# Design review: a helical minibinder against a Pucciniales SnoaL-like domain-containing protein

Target sequence: MENPVTDVENVIRSLTEPNKASTMGMNVEKYFTEDAVLYHPFFRVTGRGGIKGIYKTLRMGTIDQKIEFHAVMFNEDKTQVTVDLTEHMNARGVPQQSGRVGLRLIVRLHLIHDTDGKYRVTKQEDNFSSDSAAIGLPVMPGLSSMVRVMKMLSGLYIGGLGNFFLSRGWFGQ

Starting minibinder, 78 residues: SKLKKFAQAAATAIYNYLMAMLKDYHKDLQGELKEAIEEGNKKEAKETQGDIDDTEAGMAFLVLLHASIRRMIERNLN

A model of the two together, with the target as the first chain:
Amino acid sequence: MENPVTDVENVIRSLTEPNKASTMGMNVEKYFTEDAVLYHPFFRVTGRGGIKGIYKTLRMGTIDQKIEFHAVMFNEDKTQVTVDLTEHMNARGVPQQSGRVGLRLIVRLHLIHDTDGKYRVTKQEDNFSSDSAAIGLPVMPGLSSMVRVMKMLSGLYIGGLGNFFLSRGWFGQ
Amino acid sequence: SKLKKFAQAAATAIYNYLMAMLKDYHKDLQGELKEAIEEGNKKEAKETQGDIDDTEAGMAFLVLLHASIRRMIERNLN
């Protein structure tokens, strides 16, 4: 990006809002350094290839994403930005009227001034808002055998499918 | 048993959801591939074809994973 202060919102939109997976992949190549890292509450990846895999996984599971920006805050030398945003999206394969969700995130980006004069992301840190209802799993004791079975099955399917895509080189492996 | 019947129904619902997700993504990738070919974008076409191949392999794997999980339920729940 030429000027982080004026550009960062459009960069975030370009990484998230296109419905074409190839467009997202191209924008990851454009805006991240080769050795960039992405830290998320549930996973971490290293390298631009792994970050591209994460954004493809986002598009595999979700569609029609729109970003609502609440605040954009820079450190003094403009090499760190904190973005308070909400991702609005549909679960893929679910009817749009019943599948629309919002996820509030605090995203930190670490920027470097690259040798070609452009700023690129070298580290992305995703954080859930402490009051985010979208990820506030019910703090209920899982006392029902049915809830335990559902959690176990979800883990087996998601873990198995995730390991399969890992073996295909998605996530920088 | 009721728990076994619930577990089989839940497994099938999760499988059906994940398969529908993969099929919809696969459909969109087919459209992206067609566009890339029409535009003469060889790099995008190659990358998109790789994603299609991975998604198709993922669907085949999910079929086997689902069969394996159903067998586990039959053996371990009464």

The site on this SnoaL-like protein had two kinds of surface. A largely hydrophobic helical stretch of the target, including M146, V149, L153, Y157 and F164, lay against both binder helices. A more polar region presented target residues K20, S22, K52, K56, R92 and R168 to acidic side chains of the binder.

All structures and changes in binding described here were computed, and none was checked by experiment. Each mutant was made from the parent sequence, meaning the best design at that point.

## 1. A57L

A57L, in binder helix 2, left predicted binding essentially unchanged and was not kept. Alanine already rested against target F164, and the larger leucine found no additional partner.

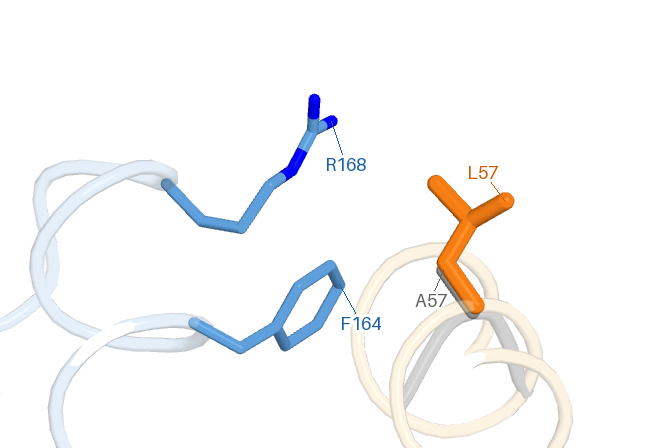
A57L beside target F164 and R168, with the old side chain in gray, the new one in orange and target residues in blue. The close-ups each come from a single predicted structure, whose polar contacts are dashed; the discussion ignores those that don't recur across predictions.

## 2. F6Y

In helix 1, F6Y was expected neither to help nor to hurt, so the parent sequence stood. Both rings lay against target M146 and V149. Tyrosine added a hydrogen bond to the M146 backbone, which may only have repaid the cost of taking its hydroxyl out of water.

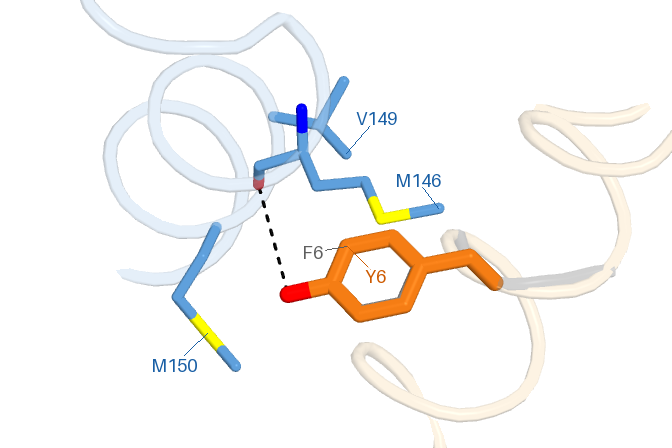
F6Y with target M146, V149 and M150.

## 3. Y25W

Y25W, in helix 1, gave a better predicted binder and became the parent sequence. Tyrosine had sat among target A21, R59, M60 and R92. Tryptophan kept those neighbors and reached target W170, while binder L22 gained contact with target L161. The broader ring probably made fuller use of the nonpolar surface offered by methionine and the arginine stems.

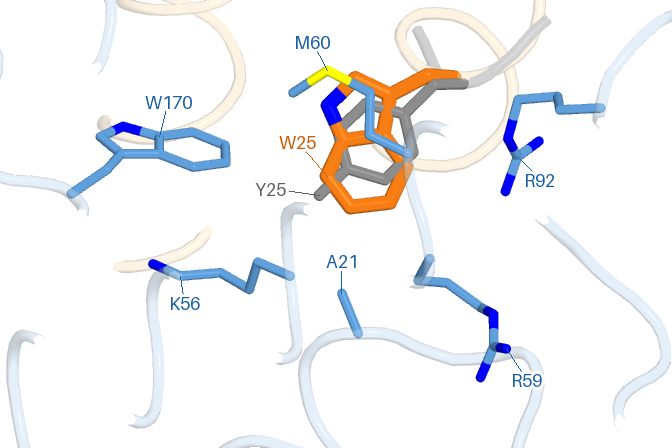
Y25W among target A21, K56, R59, M60, R92 and W170.

## 4. D53N and I69W

The helix 2 pair D53N and I69W had no clear effect on predicted stability and was set aside. Binder D53 had only grazed target R168, and asparagine made no lasting contact. Tryptophan at 69 met the same target residues as isoleucine, L156 and Y157. The added bulk brought no new partner, and some packing elsewhere was lost, including binder F6 against target V149.

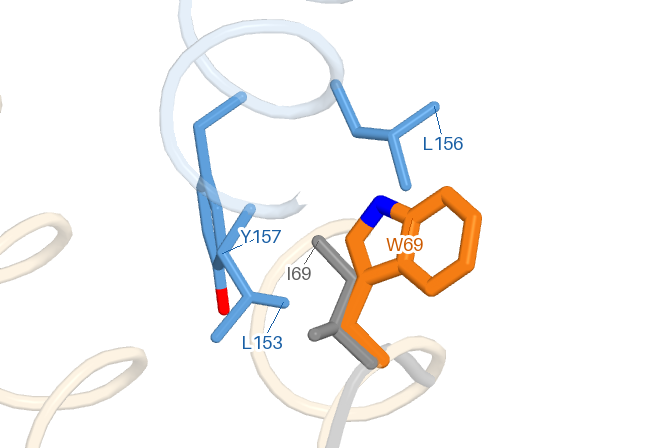
I69W with target L153, L156 and Y157.

## 5. W25I

W25I was predicted to destabilize the complex, and tryptophan stayed. Isoleucine still touched target R59, M60 and R92 but fell short of A21 and W170. Binder E32 also lost its hydrogen bond to the target S22 backbone, though it gained a salt bridge to R59. Hydrophobicity alone seemed insufficient at position 25 without the reach of a ring.

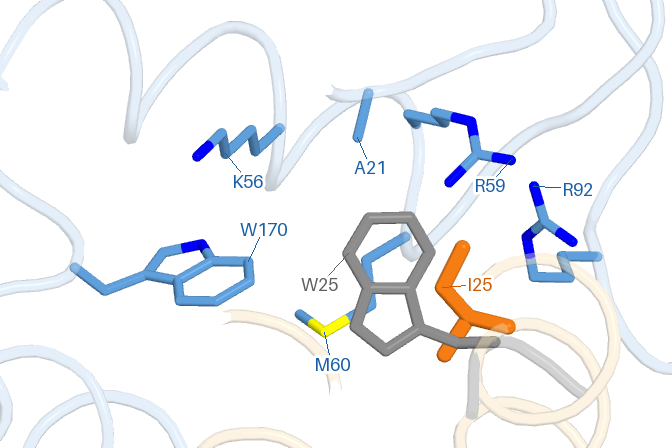
W25I among target A21, K56, R59, M60, R92 and W170.

## 6. E32D and L77D

Combining E32D in helix 1 with L77D in the C-terminal loop gave a comparable predicted binder, and neither was retained. Binder E32 had hydrogen-bonded to target A21 and S22, whereas the shorter aspartate merely brushed K20. Position 77 had no persistent target contact before or after. The conserved charge at 32, or a salt bridge gained between binder E44 and target K20, may have cushioned the lost hydrogen bonds.

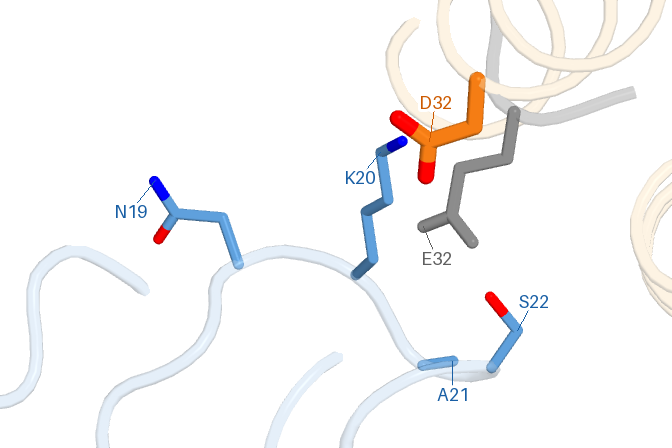
E32D beside target N19, K20, A21 and S22.

## 7. W25F and A57M

W25F with A57M was predicted to leave the complex about as stable, so the parent sequence was unchanged. Phenylalanine reproduced the contacts of tryptophan, including target W170, and methionine touched target R168 as well as F164. A ring without tyrosine's hydroxyl may have sufficed at 25, although methionine could have masked a loss.

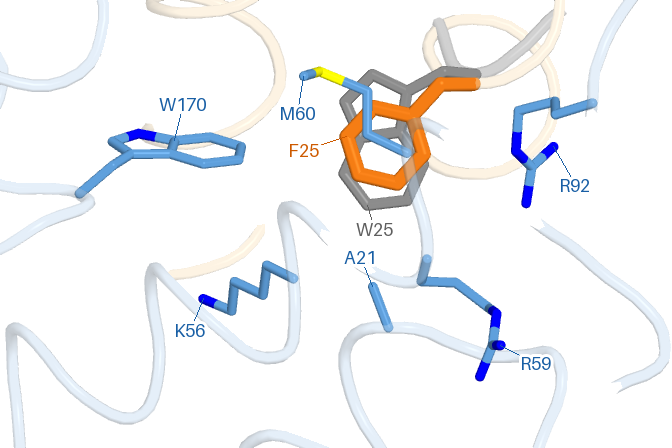
W25F among target A21, K56, R59, M60, R92 and W170.

## 8. E35Y and D51K

E35Y in helix 1 and D51K in helix 2 made a far poorer predicted binder, which was discarded. Binder E35 had formed a salt bridge with target K20, and binder D51 with target K56. Both bridges disappeared: tyrosine hardly reached K20, and the new lysine lay against target W170. Removing acids and adding positive charge at a basic surface was the likely cause, though each mutation's share was unresolved.

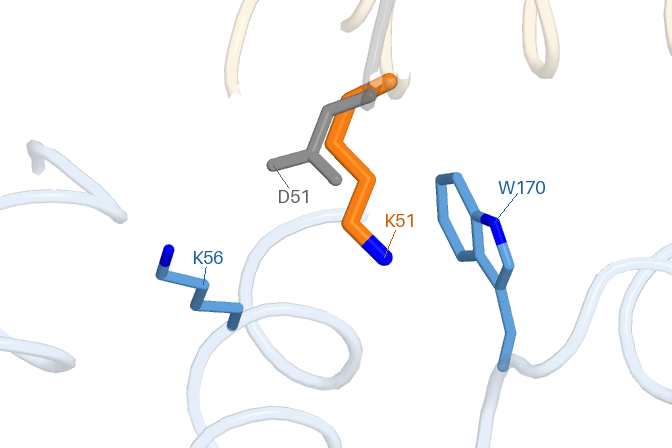
D51K with target K56 and W170.

## 9. A7P and A11N

Together, A7P and A11N in helix 1 were expected to make little difference and were not adopted. Proline packed against target V149, which alanine had only skimmed. Asparagine hydrogen-bonded to target Y157 in place of alanine's backbone hydrogen bond and packing, while binder H66 lost its hydrogen bond to that tyrosine. Gains and losses apparently balanced, despite proline's tendency to disturb helices.

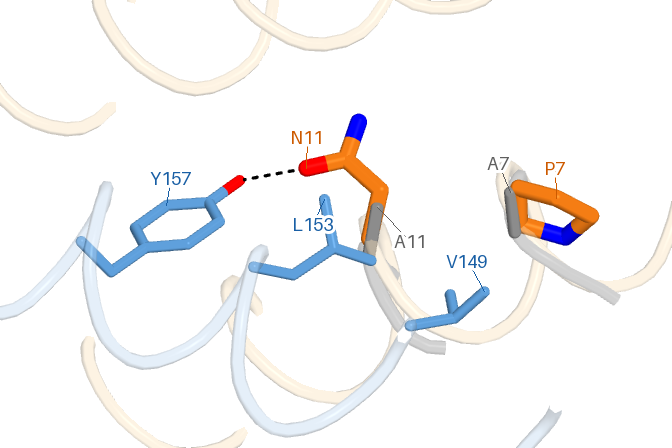
A7P and A11N with target V149, L153 and Y157.

## 10. D24S and G58A

D24S in helix 1 and G58A in helix 2 were predicted to stabilize the complex, and both entered the parent sequence. Serine replaced the salt bridge to target R92 with a hydrogen bond. Alanine settled against target F164 and F165, where glycine had made only glancing contact, and binder W25 gained packing on target K56. A methyl group that fills a gap and favors a helix was a plausible explanation, but neither mutation was tested alone.

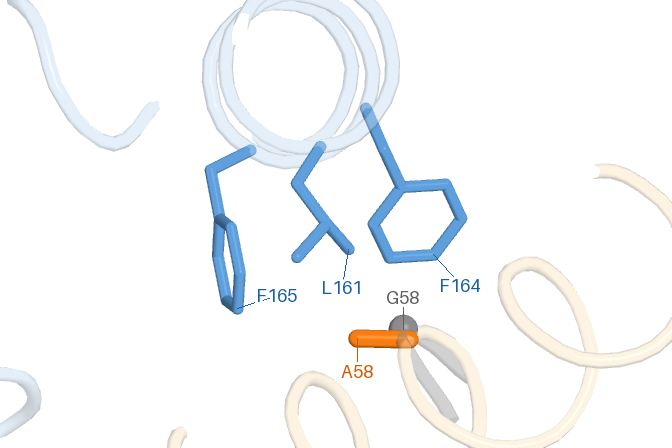
G58A with target L161, F164 and F165.

## 11. E32R and E44Q

E32R in helix 1 with E44Q in helix 2 was expected to hurt greatly and was dropped. Both glutamates had hydrogen-bonded to target S22, and binder E32 also lay against target K20 and A21. The mutant could not be placed reliably on the target, so its contacts were unknown. Since E32D had shed hydrogen bonds without a net penalty, charge reversal near K20, the loss of the acid at 44, or both seemed likelier causes.

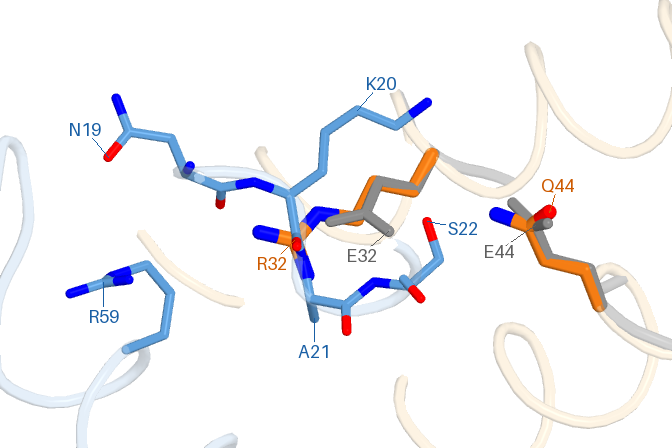
E32R and E44Q, laid onto the parent's pose, with target N19, K20, A21, S22 and R59.

## 12. A11Q and E47L

Predicted binding held level with A11Q in helix 1 and E47L in helix 2, and the parent sequence remained. Glutamine packed against target Y157 and hydrogen-bonded to it, much as the alanine residue had. Leucine gave up the salt bridge to target K52 and found no replacement. That bridge appeared dispensable, unless glutamine compensated for it.

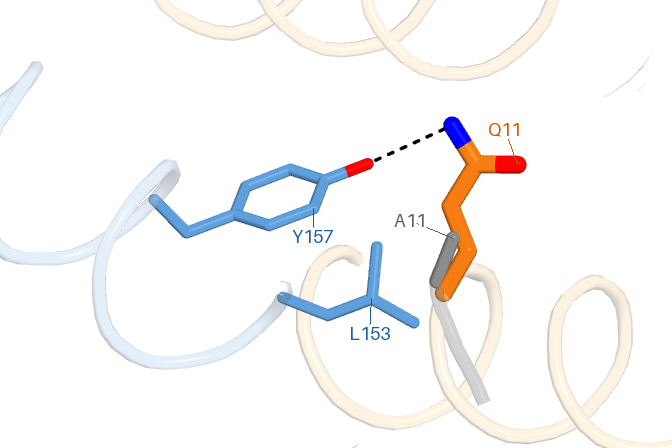
A11Q with target L153 and Y157.

## 13. D51S and D54N

The helix 2 mutant carrying D51S and D54N was a poorer predicted binder and was not kept. Serine scarcely reached target K56, the salt-bridge partner of binder D51. Asparagine stayed against target R168 and W170, but traded the R168 salt bridge for a hydrogen bond and lost the hydrogen bond to W170. Neutral polar groups seemed unable to stand in for this pair of charges.

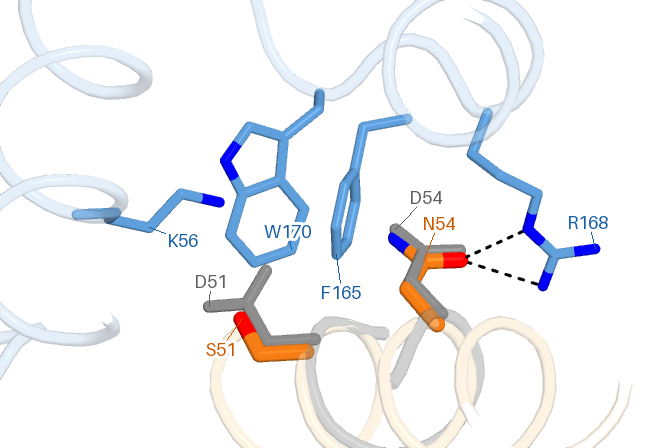
D51S and D54N with target K56, F165, R168 and W170.

## 14. D51T and D54Y

At the same positions, D51T and D54Y were predicted to destabilize the complex severely, so both aspartates stayed. Threonine hydrogen-bonded to target K56 and tyrosine to the target R168 backbone, and both touched W170. The salt bridges at these positions were again absent. Tyrosine's bulk or threonine's low helix preference may have deepened the penalty.

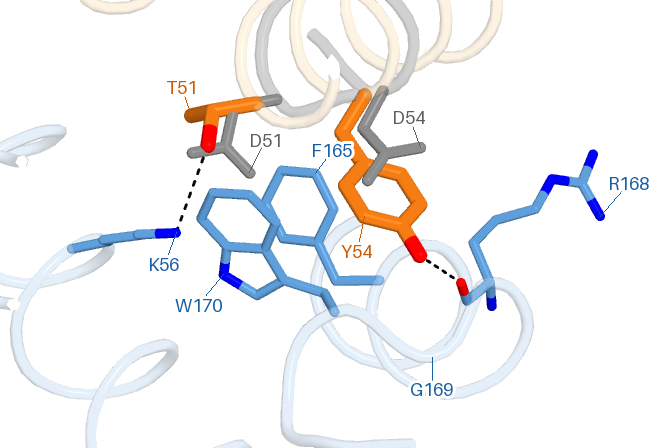
D51T and D54Y with target K56, F165, R168, G169 and W170.

## 15. S24Q and I69F

Pairing S24Q in helix 1 with I69F in helix 2 was expected to hurt, and neither was carried forward. Glutamine kept serine's contacts with target R92 and added a hydrogen bond to the G93 backbone. Phenylalanine retained target L156 and Y157, while binder M72 lost L156 and helix 1 gained some packing. These contacts did not readily explain the decline.

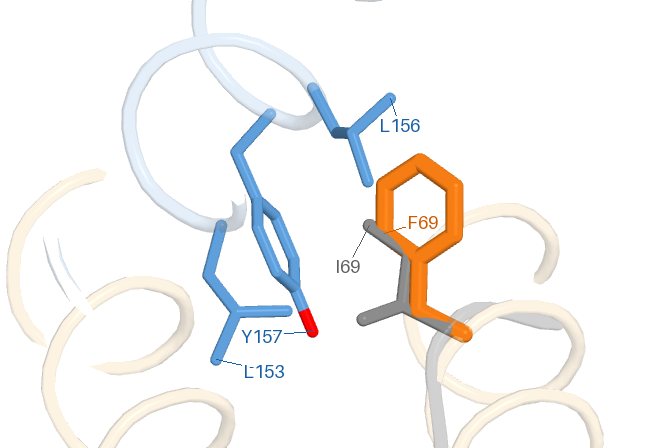
I69F with target L153, L156 and Y157.

## 16. W25Q and F61I

W25Q with F61I, in helix 2, produced a much poorer predicted binder and was rejected. Glutamine held target M60 and R92 but lost A21, K56 and R59. Isoleucine kept target F164 but lost G160 and L161. Binder E32 also gave up its hydrogen bonds to target S22. Removing a ring from each helix probably left the interface underpacked, though the two effects could not be separated.

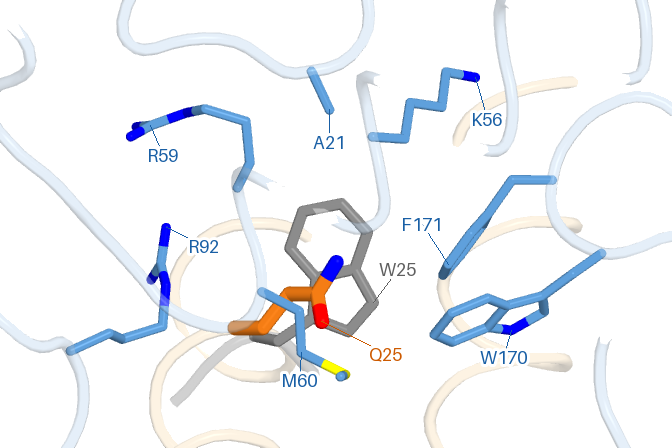
W25Q among target A21, K56, R59, M60, R92, W170 and F171.

## 17. A7R and A11R

A7R and A11R in helix 1 were predicted to destabilize the complex, and the alanines were retained. The arginines lay against target V149 and Y157 respectively, but the backbone hydrogen bond from position 11 to Y157 vanished. Binder L3 lost target S145 and V149, and binder I73 lost target L153. Long, charged side chains probably suited this hydrophobic surface less well than the neutral replacements tried earlier.

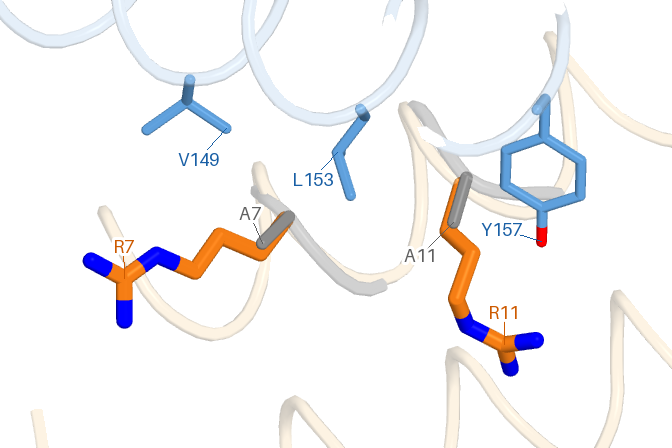
A7R and A11R with target V149, L153 and Y157.

## 18. A57L and L77F

A57L in helix 2 with L77F in the C-terminal loop was expected to help, and both were kept. Leucine at 57, like alanine, touched only target F164. Phenylalanine at 77 reached target V149 and M152, where leucine had made no stable contact, although binder M72 lost target L156. Because A57L alone had been neutral in the starting design, the new aromatic packing was the likelier source of the gain, but L77F was never tested by itself.

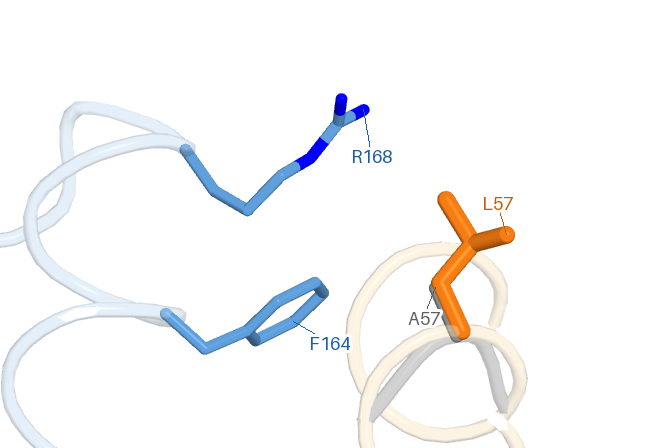
A57L with target F164 and R168.

## The best design and what the target favored

Mutant 18 was the best design overall. It carried D24S, Y25W, A57L, G58A and L77F and was a far better predicted binder than the starting sequence.

Final sequence: SKLKKFAQAAATAIYNYLMAMLKSWHKDLQGELKEAIEEGNKKEAKETQGDIDDTELAMAFLVLLHASIRRMIERNFN

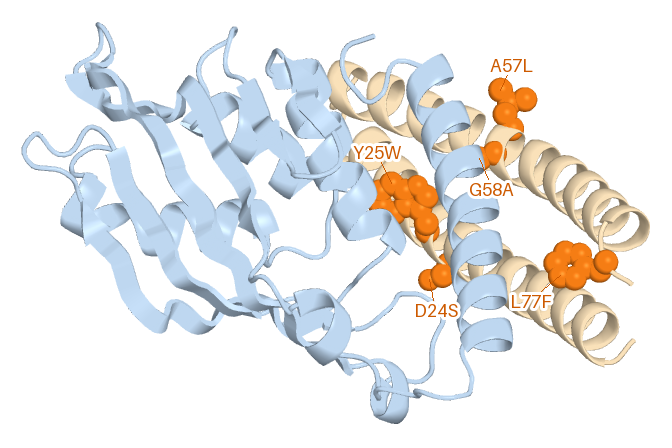
The final complex, with the target in pale blue, the binder in pale orange and side chains that differ from the start as orange spheres.

The predictions favored a broad aromatic side chain at binder position 25, against target R59, M60 and R92: tryptophan, or possibly phenylalanine. Along the target's hydrophobic helix, the preferred binder placed a small alanine at 58 against F164 and F165, a ring at 61 against G160 and F164, and a ring at 77 against V149 and M152. It also had serine at 24, facing target R92. Support for those four positions came from paired mutations. Binder I14, L18, L62, L65 and H66 surrounded target Y157 but were never varied.

At the polar region, the predictions favored keeping binder acids at 51 and 54, opposite target K56 and R168, and at 32, 35 and 44, near target K20 and S22. Every mutant that removed acids from this set was a poorer predicted binder, even when new hydrogen bonds formed, whereas the acids at binder 24 and 47 appeared replaceable. The predictions also disfavored a nonaromatic residue at binder 25 and paired arginines at 7 and 11, and mutants with extra bulk at 69 showed no benefit.